User: The target is excinuclease ABC subunit C from Sphingomonadaceae, possibly just one domain of it. The site mixes hydrophobic and aromatic side chains with both acids and bases, so how does a nanobody cover the greasy parts while accommodating the charges?

Target: MKRAYLYIMTNKPFGTLYIGMTNTLPARIFQHKNGTGSDFCRKNGLDRLVYIEEYSSPHEAIRREKAMKAWKRRWKTDLIIKANPGWRDLWDDLNA

Starting nanobody: EVQLVESGGGLVQAGGSLRLSCVASGIRLRFVVMAWYRQPPGNERDWVATIFLRLTNYADSVKGRFTVSRDNAKNTLYLQMNSLEPEDTATYYCWDNRHEIWGQGTLVTVSS

Predicted structure:
Amino acid sequence: MKRAYLYIMTNKPFGTLYIGMTNTLPARIFQHKNGTGSDFCRKNGLDRLVYIEEYSSPHEAIRREKAMKAWKRRWKTDLIIKANPGWRDLWDDLNA
Amino acid sequence: EVQLVESGGGLVQAGGSLRLSCVASGIRLRFVVMAWYRQPPGNERDWVATIFLRLTNYADSVKGRFTVSRDNAKNTLYLQMNSLEPEDTATYYCWDNRHEIWGQGTLVTVSS
């Protein structure tokens, strides 16, 4: 069964946030880290994966992505801090 | 629908150990921020521990004595409680931060 993922990239703690959605999470994060993902991530140096949500369908992930893009910045940073208070790059957790 | 069912509570002597379980259905726990809370008799619910992926955090009062963990294959959250004290007496709840859902709770009583 195919899963969909909502994720947040940043450049530093409390930095610029990029919200994305993909069905191929490791491959997409690798693209962002290598500068072949979104232009926004490349231009702003957003290479740190700091938050992930998993969904059973792409429709649920799209709904969440749209909602979260409309959130106040404080709500997005609070969400990240609750899950990942150190703002650690979660890349290695995908490969473990 | 997401459901959380806690179990493993009971009566234990001070200094003893107990492992609580929280079985989830309707959601896979791997990428969910999960937490344990406890409610001592006549008091508010207090945060105990949080887990997300391999990241864990604990309240100061339980650090070094409690360990939160997750078994993704069983879709189950655990709380290992060691060196229990009478002050650990409470109803323990697991919490799904994404859906803002509580389990029904499991009672832990620590006797002196």

Advisor: In the starting model, binder F31, V33, F52, L53 and L55 supply nonpolar contacts, while its R28 and R54 pair with target E54 and D93. Numbering runs sequentially along each chain, without an antibody scheme. Every structure and binding outcome here comes from computation, not measurement.

User: Assume R30N, F52W and N57R are introduced together. Is binding predicted to drop?

Advisor: Yes, sharply. Originally, binder F52 lies against target Y51, I52, A83 and L90, binder N57 meets P85, and R30 grazes D93 and L94. The variant has no reliable docked position, and no single substitution can be blamed.

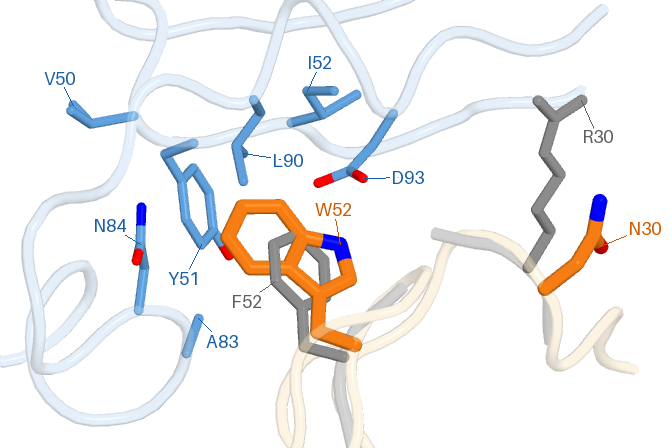
F52W and R30N near target Y51, I52, L90 and D93, with old side chains gray, new ones orange and target residues blue. Here and below, any dashes link polar atoms that lie close in one sampled model; the description keeps to bonds found in a majority of the models.

User: Is F31S a gain-of-affinity substitution?

Advisor: No, predicted affinity falls steeply. The phenylalanine in CDR1 covers target Y5, I52 and E54, and with serine the model cannot place the nanobody confidently. A small polar group probably leaves that patch uncovered.

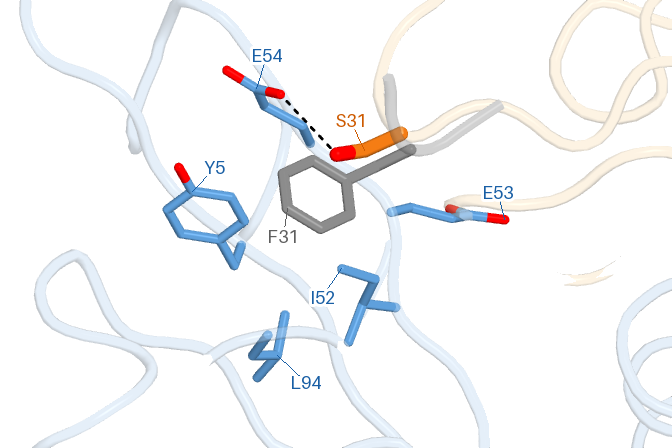
F31S beside target Y5, I52 and E54.

User: Should R98P be considered a gain-of-binding variant?

Advisor: No, it is predicted to lose heavily, with no dependable pose. In CDR3, R98 leans on target Y55 and hydrogen-bonds to the backbone of E54. Proline cannot donate a hydrogen bond, which may matter in this version of the loop.

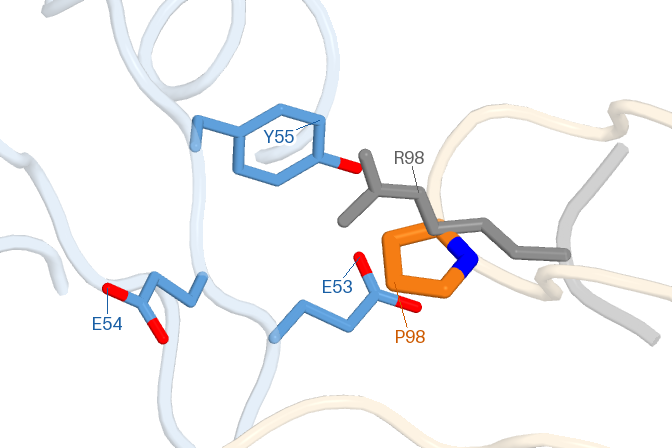
R98P beside target E53, E54 and Y55.

User: Does N97Y leave binding intact?

Advisor: Yes, essentially untouched in the prediction. Tyrosine keeps asparagine's contact with target K82 but loses the hydrogen bond, while binder R30 gains one to the backbone of target L94. The bond to K82 seems dispensable. The starting design remains the best so far.

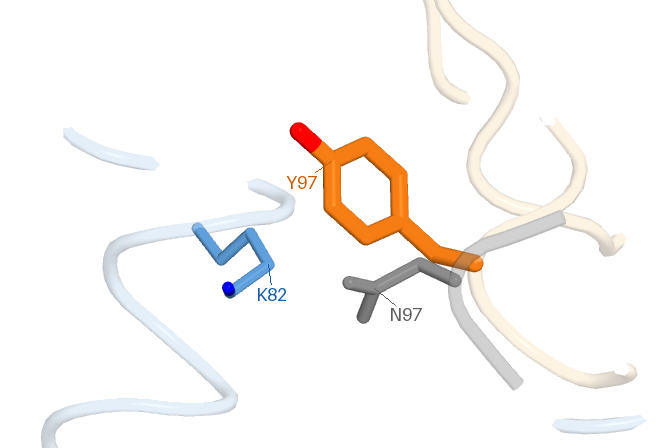
N97Y next to target K82.

User: Suppose L55I and N97L go in. Is binding predicted to drop?

Advisor: No, it is predicted to rise, and both carry forward. Position 55 in CDR2 stays on target N84 and trades L90 for R88. Binder L97 rests against K82 without a hydrogen bond, plausibly suiting the lysine's hydrocarbon stem. Either substitution could be responsible.

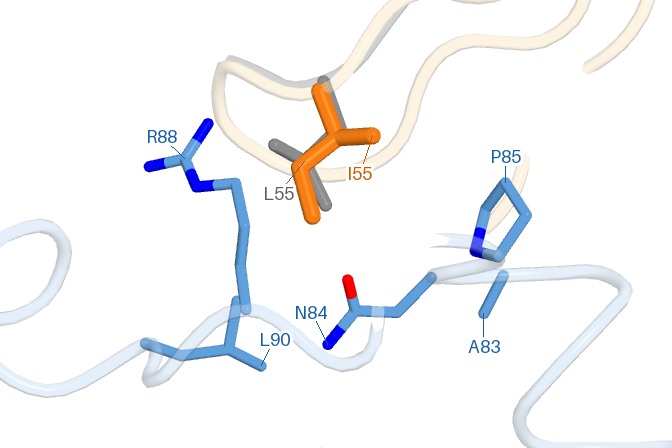
L55I among target N84, R88 and L90.

User: Do R28K and N57M together gain affinity?

Advisor: No, they reduce predicted affinity. Binder R28 forms a salt bridge with target E54 despite lying against the like-charged R3, whereas lysine hardly reaches either. Methionine keeps the P85 contact, and binder I55 slips off R88. The lost bridge is a plausible cause, though it is not isolated.

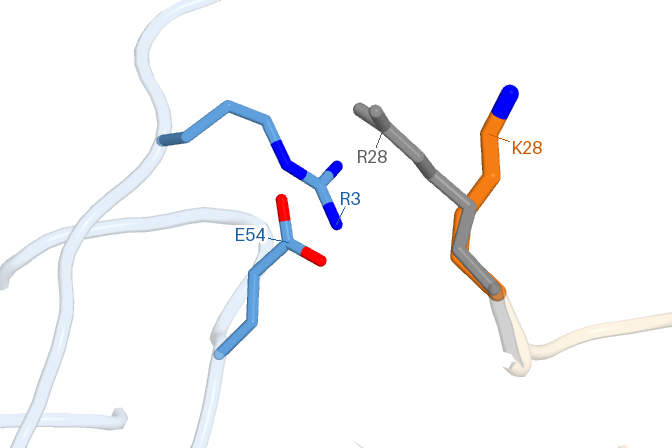
R28K near target R3 and E54.

User: Should H99R count as a gain-of-binding variant?

Advisor: Yes, it gains predicted binding and joins the best design so far. Neither side chain touches the target consistently. Neighbouring R98 switches its hydrogen bond from the target's E54 backbone to Y55, and binder I55 leaves R88. These shifts do not clearly explain the gain.

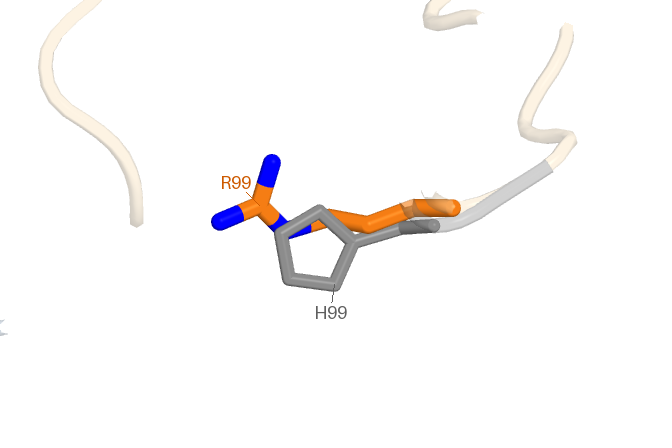
H99R, with no target residue close enough to draw.

User: Do L53G and L97V leave binding intact?

Advisor: No, they severely impair modelled binding. Glycine gives up leucine's contacts with target L90 and D93, and valine only brushes K82. Binder F31 also leaves E54, though I55 picks up R88 and L90. Both substitutions remove hydrocarbon, so thinner packing is the likely cost.

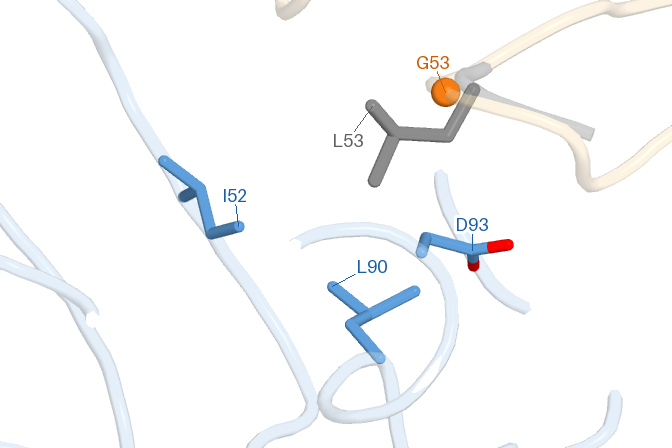
L53G near target I52, L90 and D93.

User: With M34L, is binding predicted to fall?

Advisor: No, it is predicted to improve, and L34 is kept. Neither residue makes lasting contact with the target, yet binder I55 regains R88 and R98 regains its bond to the E54 backbone. The effect may be indirect, through packing inside the nanobody.

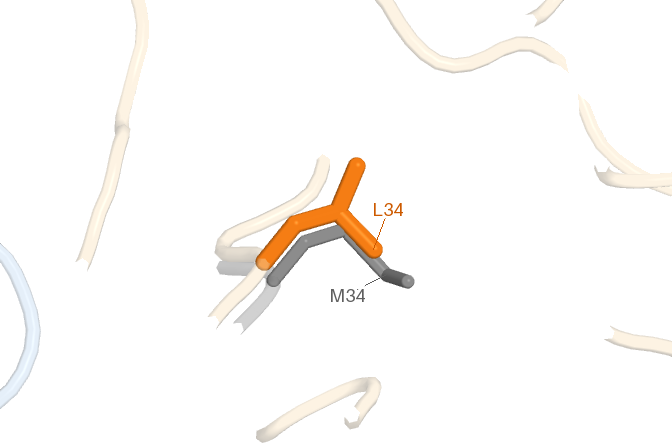
M34L, with no target residue within drawing range.

User: Is V32A with N57T and R98P a gain-of-affinity combination?

Advisor: Yes, predicted affinity improves, and all three carry forward. Position 32 stays clear of the target, and threonine keeps the P85 contact. Proline retains target E53 but gives up arginine's hold on Y55 and the E54 backbone, where binder R99 now bonds. That replacement, unavailable when 99 was histidine, may explain why proline is now tolerated, though credit cannot be divided.

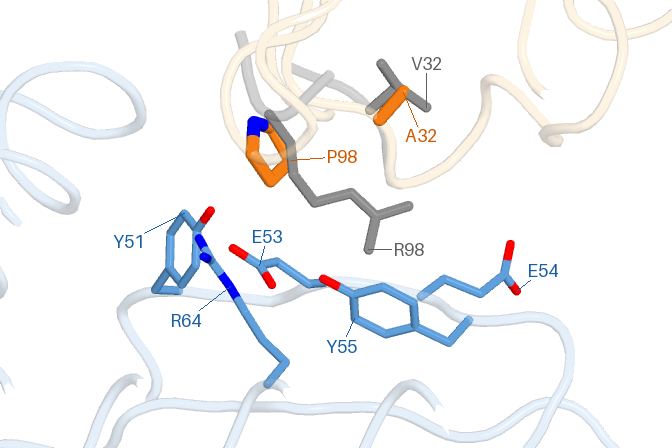
R98P and V32A, with target E53, E54 and Y55.

User: Should F52M be considered a gain-of-binding variant?

Advisor: No, it loses predicted binding. Methionine keeps target Y51, A83 and L90 and adds N84, but misses I52. Binder F31 also loses I52 and V33 loses A83, despite new contacts from R28 to Y5 and I55 to L90. The phenyl ring's shape probably helps seat its neighbours.

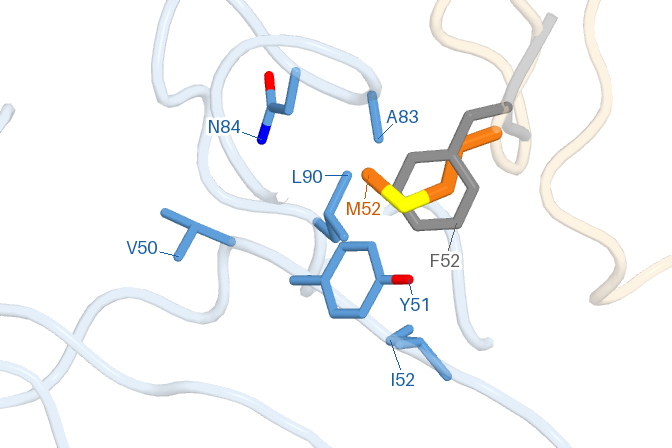
F52M among target Y51, I52, A83 and L90.

User: Does binding survive R28G and L97F intact?

Advisor: No, it is predicted to suffer badly. Glycine abandons target R3 and the salt bridge to E54, while phenylalanine touches L79 and K82 just as leucine now does. That points toward losing R28, although the added bulk at 97 could contribute.

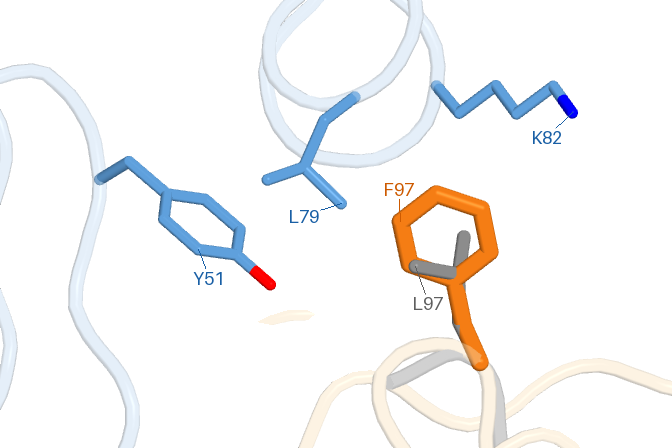
L97F beside target Y51, L79 and K82.

User: Assume F31V, I55P and P98D are introduced. Is binding predicted to drop?

Advisor: Yes, drastically, and no trustworthy complex emerges. Beforehand, binder F31 covers target Y5, I52, E54 and L94, I55 meets N84 and R88, and P98 touches E53. Valine may be too small, proline may distort CDR2, and aspartate may repel E53; these effects cannot be separated.

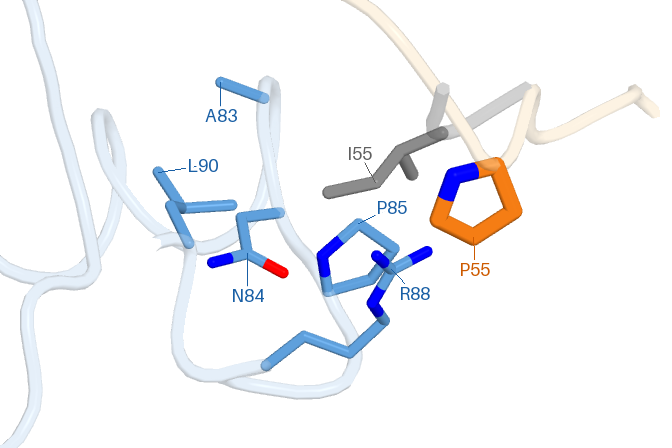
I55P laid onto the earlier design's pose, near target N84, P85 and R88.

User: Is R54K a gain-of-affinity substitution?

Advisor: No, predicted affinity is about the same, so arginine stays. Lysine still lies against target D93 but forms no salt bridge, suggesting that this bridge adds little.

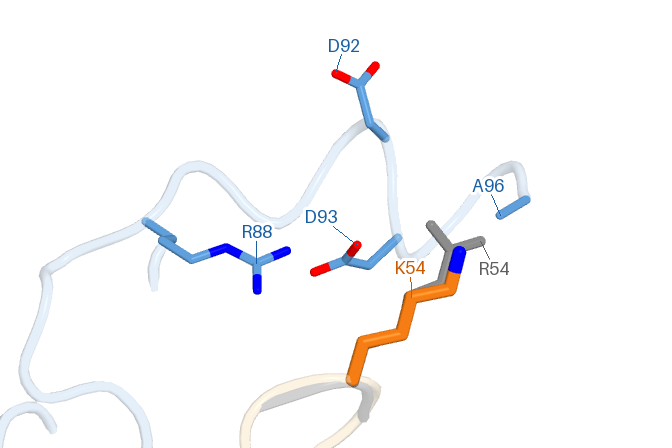
R54K near target D92 and D93.

User: Would P98K count as a gain in binding?

Advisor: No, it is a predicted loss. Lysine keeps target E53, adds Y55 and bonds to the E54 backbone, but binder R99 loses its own bond there. The two may compete, or proline may shape this loop better, so extra contact need not help.

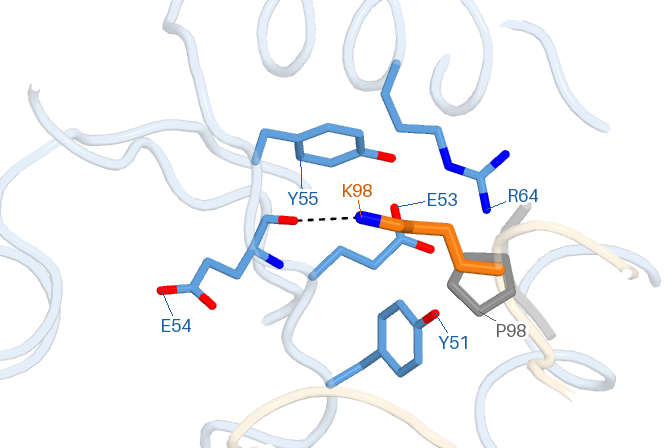
P98K beside target E53, E54 and Y55.

User: Does F52W alone leave binding intact?

Advisor: No, it greatly impairs predicted binding. Tryptophan keeps phenylalanine's partners and adds target N84, but binder F31 comes off I52, as it does with methionine. The larger ring probably disturbs the shared fit around I52.

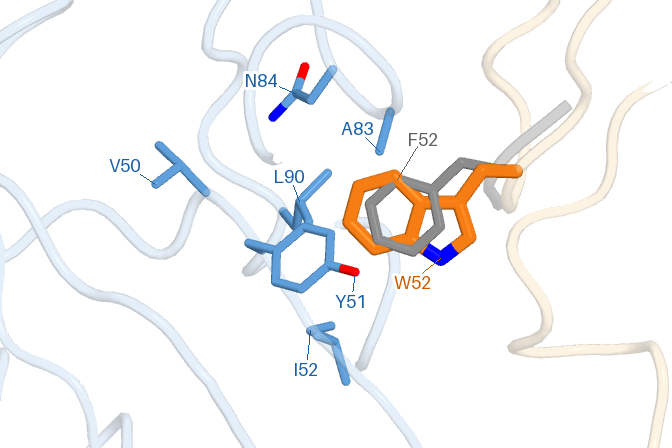
F52W among target Y51, I52, A83, N84 and L90.

User: If L53Y is introduced, is binding predicted to drop?

Advisor: Yes, it is predicted to weaken. Tyrosine stays on target D93 and hydrogen-bonds to the D93 and L94 backbone, but leaves L90. Binder V33 gains Y51, while R54 loses its salt bridge. Since R54K loses that bridge harmlessly, uncovering L90 is the likelier cost.

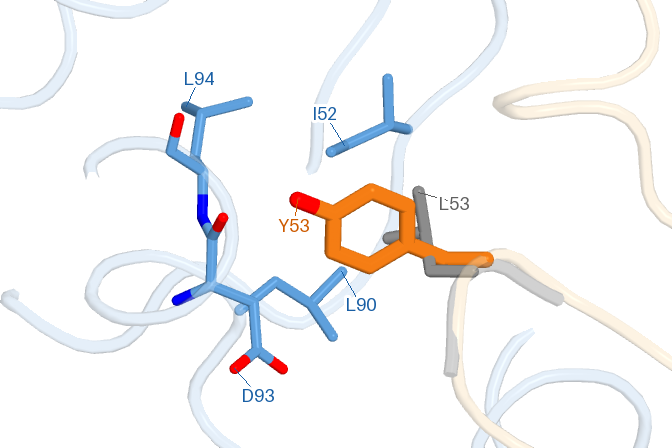
L53Y near target L90, D93 and L94.

User: Which design is best overall, and what does this target want?

Advisor: The best carries V32A, M34L, L55I, N57T, N97L, R98P and H99R. It has a confidently modelled interface and is predicted to bind far better than the start.

Final nanobody: EVQLVESGGGLVQAGGSLRLSCVASGIRLRFAVLAWYRQPPGNERDWVATIFLRITTYADSVKGRFTVSRDNAKNTLYLQMNSLEPEDTATYYCWDLPREIWGQGTLVTVSS

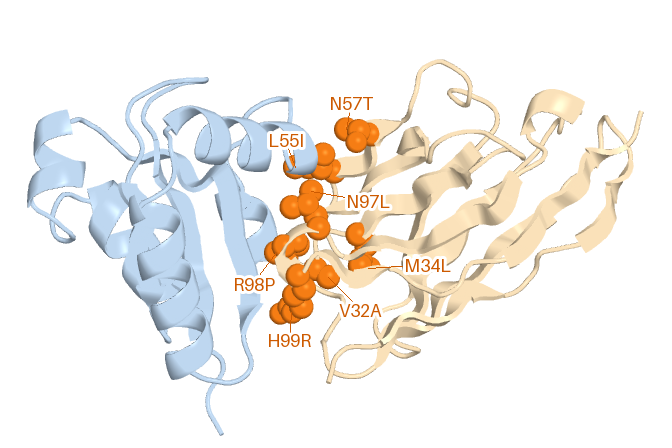
The final complex, with the target pale blue, the binder pale orange and changed side chains as orange spheres.

The predictions favor a closely fitted hydrophobic centre: binder F31 over target Y5 and I52, F52 against Y51, I52, A83 and L90, and L53 on L90. Around it, they favor arginine at 28 reaching target E54, while 54 accepts arginine or lysine beside D93.

They also favor I55 against target N84 and R88, T57 on P85, L97 along L79 and K82, and P98 on E53 with R99 bonding to the E54 backbone, though only R99 among these is introduced alone with a gain. Binder L34 appears to help without touching the target.

The predictions argue against shrinking F31, swapping F52 for a bulkier or more flexible side chain, trading L53's nonpolar contact for hydrogen bonds, shortening R28, or using proline at 98 without the supporting changes.